Biochemist: The target is bacterial filamentous hemagglutinin: MSNNGVKFSPENVLRVEKLPNGKIVFLEKGNLSAGLQHIIKEHADDFAKIGVSESQIPDVVMDAVSKGKIIGYQGKGTGRPIYEVLINGQKQRIAVTTGNNGFIVGANPAGSVK

The starting minibinder is: SLSLDVIVVNGRGFMRIRIGPDGSERLEITMPVPKKVSREEYLRNVISALREALKKYPDHPIIKEFLEEVISALEERLKEQ

Co-folded model of the target and the binder:
């Protein structure tokens, strides 16, 4: 019936969300430099510290960009938007970088913004 | 909330479309490809799967509109490559 193991390629996973402003964003499995694999590689421990497991990261990131309120920016200038979003009933702050083409590049839990 | 699981028309994939209580529209798609493929080829496979889903479920207007918007956005990305 099926080719065992073939359908588990990480590059095959795609999440899509229509944002409130009408734009379409994408979270792909990606690679170590961009997308979900990059987020997990760089920040899985950071997400764990706020109670977000590795398997929850895709939903958390998509919730942040679709439901979150921008409360600040991480980095220089208008760097990475920081979204405040409810996760398991708690307000969390997630910085998300989306490329010009609508594909999410990175995301991480963020500190306070003054 | 509304959730619709759609089996990908190539017989091996999985597609889930969700309309949340807040009106959010989400798509999750898993495409079984034999090997690592170029990003362009991957995106073309996604578009093909979305078009097959539209053919199988033509009478769901919310899903139809959303999938057409996703296809259009992906096609724009392919023109930029």
């Amino acid at each position: 019936m099926s080719n065992n193991g073939v359908k588990f390629s990480p590059e095959n996973v795609l999440r899509v969300e229509k944002l409130p402003n009408g734009k379409i964003v994408f979270l792909e499995k990606g690679n170590l430099s961009a997308g979900l694999q990059h987020i997990i590689k760089e920040h899985a421990d950071d997400f764990a510290k706020i109670g977000v497991s590795e398997s929850q990261i895709p939903d958390v990131v998509m919730d942040a960009v679709s439901k979150g309120k921008i409360i600040g920016y991480q980095g220089k200038g208008t760097g990475r938007p920081i979204y405040e979003v409810l996760i398991n009933g708690q307000k969390q702050r997630i910085a998300v970088t989306t490329g010009n083409n609508g594909f999410i590049v990175g995301a991480n839990p963020a500190g306070s913004v003054k | 909330s509304l959730s619709l699981d759609v089996i990908v028309v190539n017989g091996r994939g999985f597609m889930r479309i969700r309309i949340g209580p807040d009106g959010s529209e989400r798509l999750e798609i898993t495409m079984p490809v034999p090997k690592k493929v170029s990003r362009e080829e991957y995106l073309r496979n996604v578009i093909s799967a979305l078009r097959e889903a539209l053919k199988k479920y033509p009478d769901h207007p919310i899903i139809k509109e959303f999938l057409e918007e996703v296809i259009s956005a992906l096609e724009e990305r392919l023109k930029e490559q």

All structures and binding effects here are computed rather than measured.

In the first round, is Ala73→Asp/Arg77→Lys likely to strengthen binding?

Structural biologist: Yes, likely. Both positions lie in the binder's second helix. Ala73 touches target Phe26, and Asp73 reaches Ile24 as well. Arg77 rests against target Asn101 and Phe103, whereas Lys77 hydrogen-bonds to the Asn101 backbone. The shorter lysine may suit that loop, though either change could explain the gain. This variant becomes the reference, the design to beat.

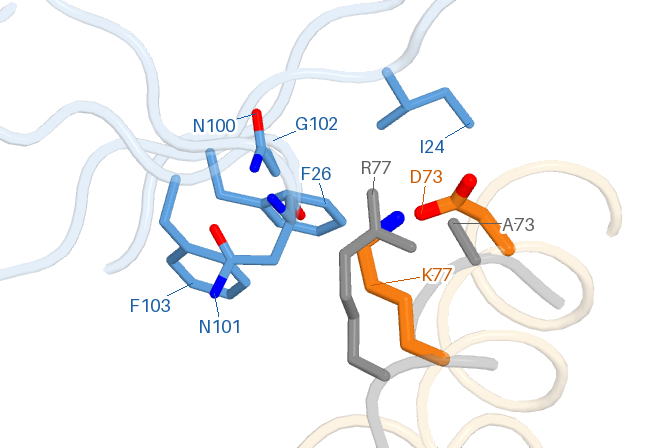
Ala73→Asp/Arg77→Lys near target Ile24, Phe26, Asn101 and Phe103, with old side chains gray, new ones orange and target residues blue. These views use one predicted model apiece and draw its polar contacts as dashes; the description keeps to bonds found in a majority of the models.

Biochemist: Is the Arg39→Gln/Tyr42→Arg variant predicted to be the better binder?

Structural biologist: No, predicted far worse. In the binder's first helix, Arg39 forms a salt bridge with target Glu28, which Gln39 reduces to a hydrogen bond. Arg42 takes over the bridge but gives up tyrosine's contact with target Asn12. Relocating the charge apparently doesn't compensate, so the reference stays.

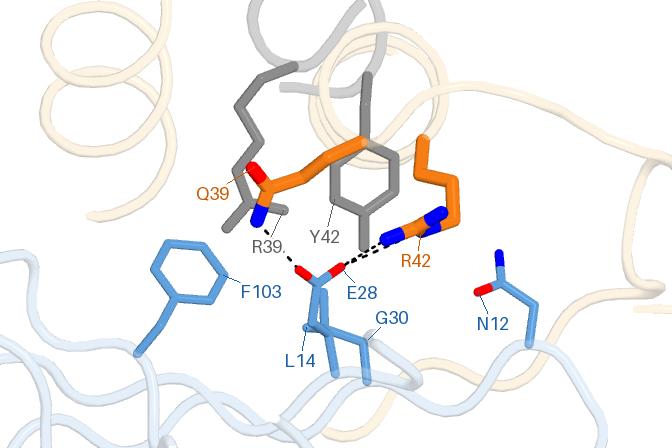
Arg39→Gln/Tyr42→Arg with target Asn12, Glu28 and Phe103.

Biochemist: Is predicted binding diminished in the Leu27→Tyr/Glu69→Tyr variant?

Structural biologist: Yes, greatly. Leu27, on the binder's third strand, meets target Val16 through both backbone hydrogen bonding and its side chain. Glu69, in the second helix, pairs with target Lys18. Tyrosine may crowd the first site and cannot supply the charge at the second, but the variant has no reliable placement to check this against.

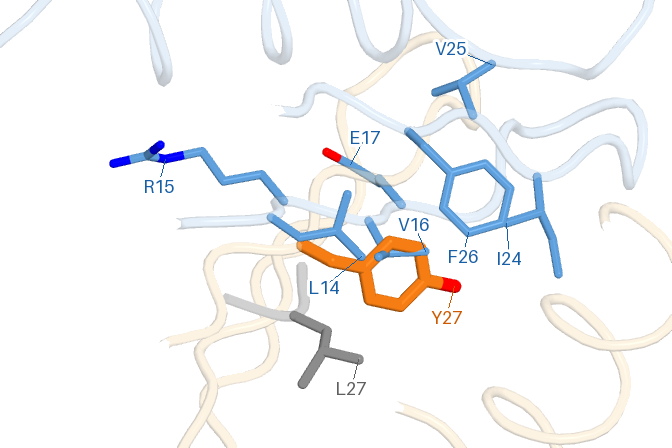
Leu27→Tyr overlaid on the reference pose, near target Val16 and Phe26.

Biochemist: Is Glu28→Asp/Arg39→Val likely to make the binder stickier?

Structural biologist: No, likely much less sticky. Binder Glu28, on the third strand, lies against target Val13 and forms a salt bridge with Arg15; the shorter aspartate holds no consistent contact. Val39 only grazes the target's own Glu28 and Gly30. The binder sits differently, plausibly because both charge pairs are gone.

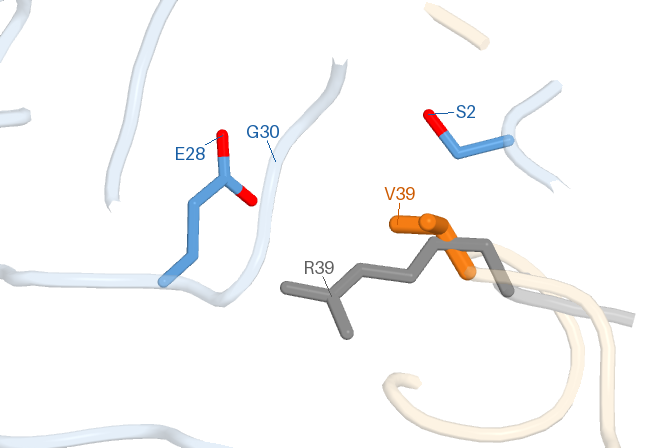
Arg39→Val near target Glu28 and Gly30, with the old binder overlaid on the new pose.

Biochemist: Does Arg26→Gln/Val70→Ile make this binder stickier in the predictions?

Structural biologist: Yes, stickier. Arg26, on the third strand, has salt bridges to target Glu17, Asp59 and Asp63 and a hydrogen bond to Ser66, but sits near the like-charged Lys67. Gln26 merely touches Glu17. In the second helix, Val70 contacts target Val16, and the larger Ile70 also reaches Phe26. Fuller hydrophobic packing or relief of repulsion may outweigh the lost bridges. Both changes enter the reference.

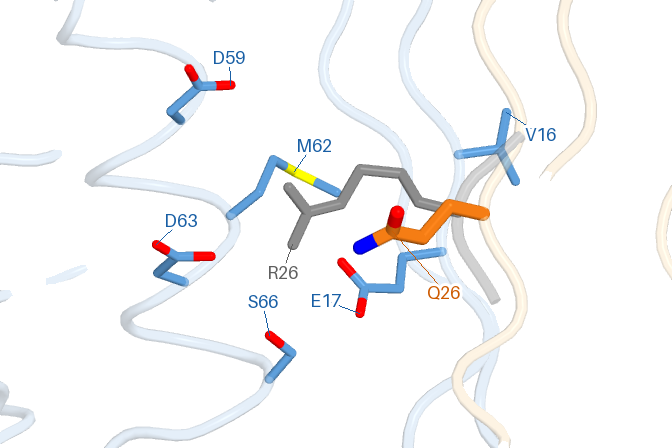
Arg26→Gln with target Glu17, Asp59, Asp63 and Ser66.

Biochemist: Relative to that reference, would Leu27→Gln/Arg39→Gln be expected to raise or lower binding?

Structural biologist: Lower it sharply, most likely. A polar amide replaces the leucine against target Val16, and a neutral one replaces the arginine paired with target Glu28. Either could hurt, and the resulting arrangement is too uncertain to say which.

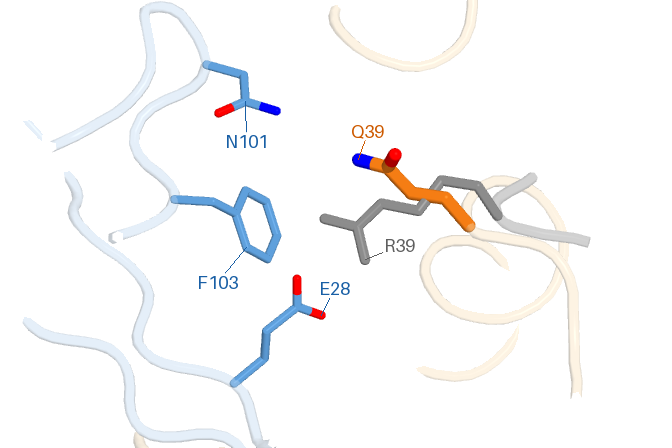
Arg39→Gln overlaid on the reference pose, near target Glu28 and Phe103.

Biochemist: Is Glu28→Asp/Val33→Leu likely to strengthen binding?

Structural biologist: No, it probably weakens it greatly. Binder Glu28 now lies along target Val13 and Arg15, while Val33, in a loop, just brushes target Asn12. No dependable complex emerges. Aspartate keeps the charge, so reach may matter, although Leu33 could share the blame.

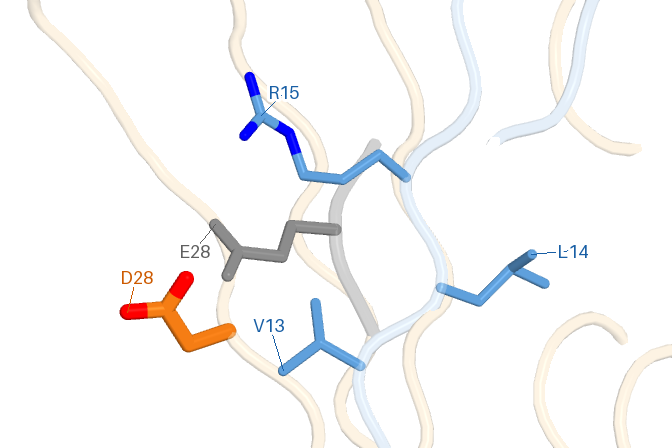
Glu28→Asp overlaid on the reference pose, beside target Val13, Leu14 and Arg15.

Biochemist: Is Phe66→Tyr/Glu69→Arg predicted to give the better binder?

Structural biologist: No, predicted far worse. Both second-helix residues touch target Lys18, with Glu69 supplying a salt bridge. Arginine would set positive charge against positive, and tyrosine adds a hydroxyl to accommodate. Repulsion is a reasonable guess, but the variant's position is unresolved.

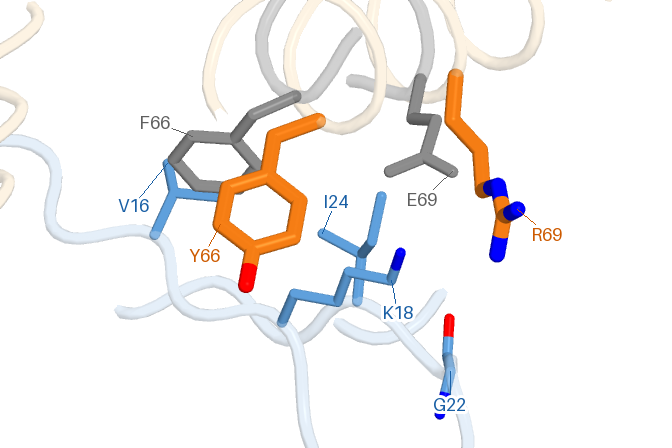
Phe66→Tyr/Glu69→Arg overlaid on the reference pose, near target Val16, Lys18 and Ile24.

Biochemist: Is computed binding diminished with Gln26→Glu/Thr30→Tyr?

Structural biologist: Yes, severely, and no trustworthy pose remains. On the binder's third strand, Gln26 touches target Glu17 and Thr30 touches target Val13. Glutamate would put acid beside acid, while tyrosine swaps a compact, strand-favoring side chain for a bulky ring.

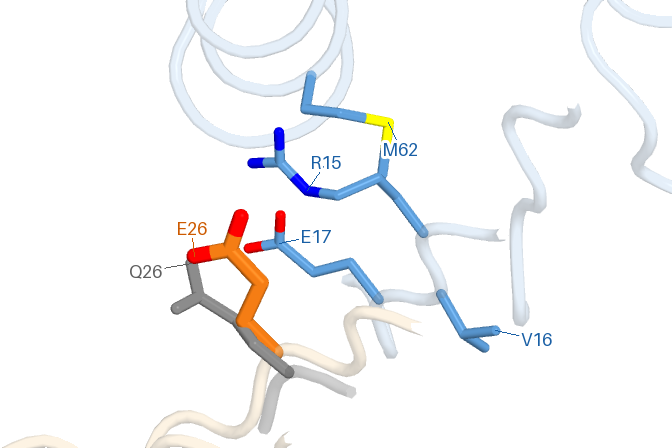
Gln26→Glu overlaid on the reference pose, near target Arg15, Glu17 and Met62.

Biochemist: Is Glu28→Ser/Ile29→Val likely to make the binder stickier?

Structural biologist: No, likely far less sticky. Ser28 hydrogen-bonds to target Arg15 but lacks glutamate's contact with Val13, which binder Thr30 also loses. Val29 keeps isoleucine's backbone pairing with target Leu14. Since that pairing survives, the loss may come from smaller side chains covering less of the target strand.

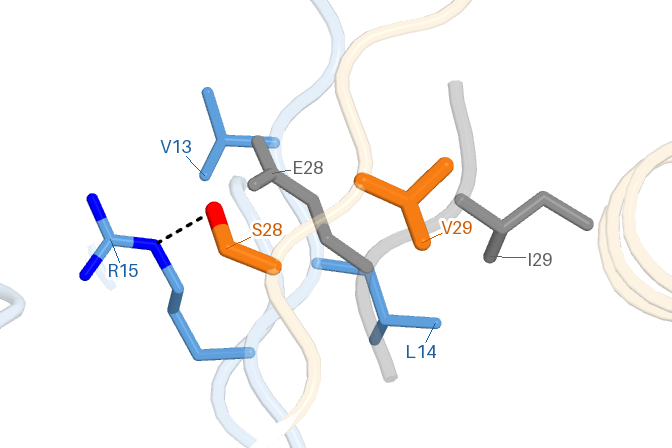
Glu28→Ser/Ile29→Val opposite target Val13, Leu14 and Arg15.

Biochemist: Does Leu27→His/Ile70→Phe make the modelled binder stickier?

Structural biologist: No, much less sticky. Leu27 and Ile70 both meet target Val16, and Ile70 extends to Phe26. Rigid rings, one of them polar, may fit this patch less well than branched aliphatic chains. With no settled docking, that remains an inference.

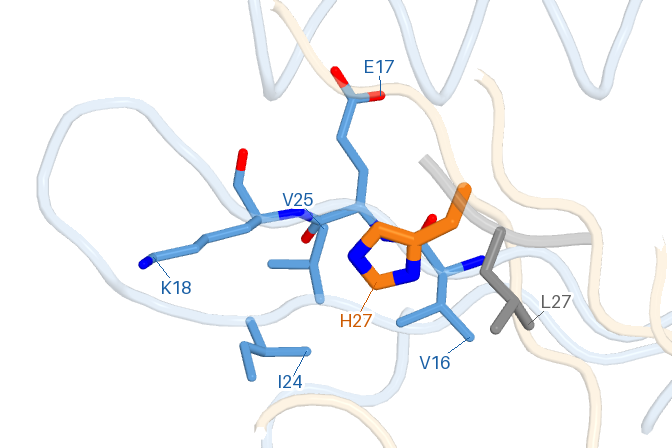
Leu27→His overlaid on the reference pose, near target Val16 and Ile24.

Biochemist: Would Glu69→Lys/Leu74→Arg be expected to raise or lower binding?

Structural biologist: Lower it greatly, most likely. Lys69 would face target Lys18 where a salt bridge had been. Leu74, also in the second helix, nestles against target Phe26 and Phe103, where arginine could mean burying a charge. The variant cannot be placed reliably.

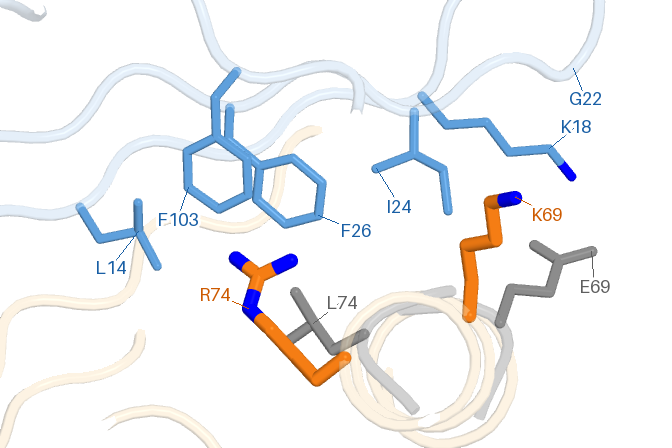
Glu69→Lys/Leu74→Arg overlaid on the reference pose, near target Lys18, Phe26 and Phe103.

Biochemist: Is Gly11→Trp/Val46→Tyr likely to strengthen binding?

Structural biologist: No, it probably weakens it drastically, leaving the pose uncertain. Binder Gly11 is in a loop with no lasting target contact, while Val46, in the first helix, touches target Leu14. Tyrosine might overfill that space, or losing glycine might strain the loop.

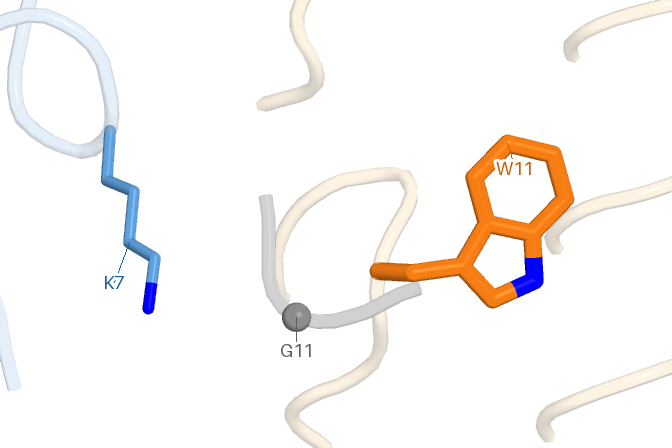
Gly11→Trp overlaid on the reference pose, with target Lys7.

Biochemist: Is the Leu27→Trp/Leu74→Tyr variant predicted to bind better?

Structural biologist: No, predicted far worse. Leu27 covers target Val16, and Leu74 covers target Phe26 and Phe103. The aromatic replacements yield no convincing complex, perhaps because their bulk holds the surfaces apart.

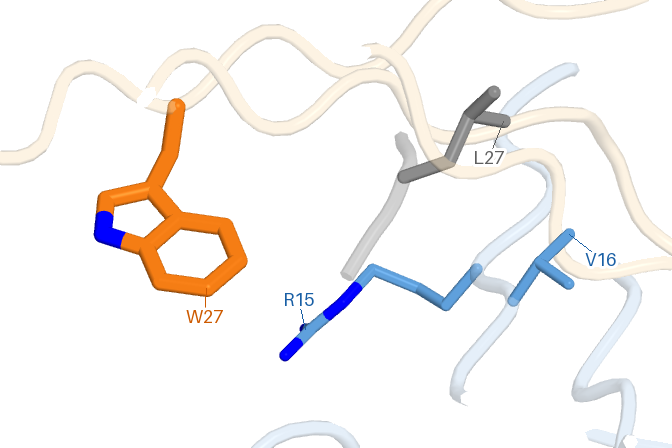
Leu27→Trp overlaid on the reference pose, beside target Arg15 and Val16.

Biochemist: Is predicted binding diminished in the Glu25→Gln/Met31→Leu variant?

Structural biologist: Yes, diminished. On the third strand, Gln25 keeps glutamate's backbone pairing and contact with target Lys18. In the following loop, Met31 only skims target Asn12, whereas Leu31 gains a backbone hydrogen bond to it. These contacts don't explain the drop, though removing negative charge near Lys18 might contribute.

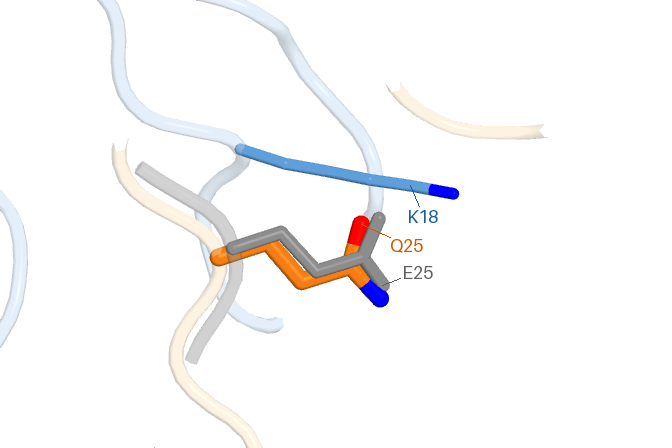
Glu25→Gln beside target Lys18.

Biochemist: Is Met31→Phe/Arg39→Tyr likely to make the binder stickier?

Structural biologist: No, likely less sticky. Phe31 loses methionine's faint contact with target Asn12. Tyr39 hydrogen-bonds to target Glu28 and touches Lys29, but the salt bridge is gone and the binder shifts. A neutral donor seems an incomplete substitute for arginine.

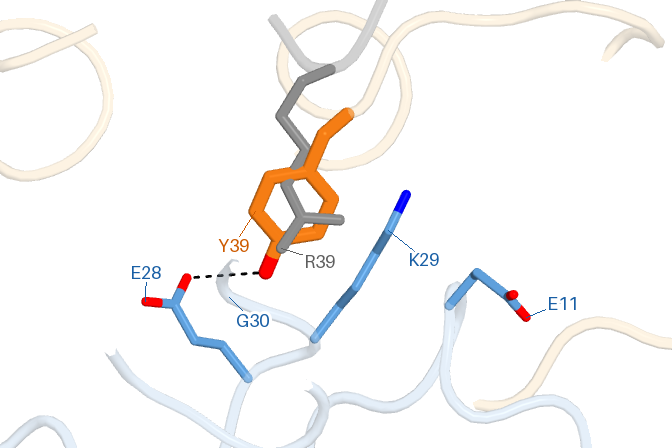
Arg39→Tyr near target Glu28 and Lys29, with the old binder overlaid on the new pose.

Biochemist: Which design comes out best overall?

Structural biologist: The reference from round five, carrying Arg26→Gln/Val70→Ile/Ala73→Asp/Arg77→Lys. It is predicted to bind far better than the start, with a confidently modelled interface.

Its sequence is: SLSLDVIVVNGRGFMRIRIGPDGSEQLEITMPVPKKVSREEYLRNVISALREALKKYPDHPIIKEFLEEIISDLEEKLKEQ

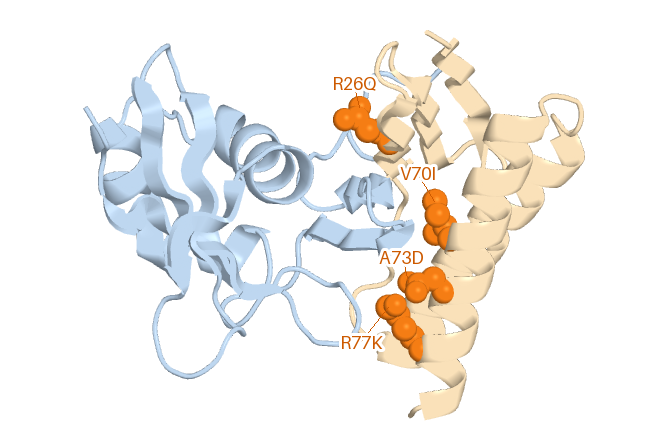
The final complex, with the target pale blue, the binder pale orange and side chains that differ from the start as orange spheres.

Biochemist: What does this target want from a binder?

Structural biologist: The predictions favor an extended strand, with binder Glu25, Leu27 and Ile29 pairing through their backbones with target Lys18, Val16 and Leu14. Beside it they favor moderately sized aliphatic side chains: binder Leu27, Val46, Ile70 and Leu74 over target Leu14, Val16, Phe26 and Phe103.

Around that core, they favor binder Arg39 opposite target Glu28, an acid at binder position 69 with Phe66 beside target Lys18, and a full-length glutamate at binder position 28 along target Val13 and Arg15. Binder Gln26 suits target Glu17, while binder Asp73 and Lys77 fit by target Phe26 and the Asn101 loop.

They disfavor rings or polar replacements in the aliphatic core, like charges facing target Lys18 or Glu17, shortening binder Glu28 and neutralizing binder Arg39. Every change came with a partner, so each of these preferences is inferred from pairs rather than isolated.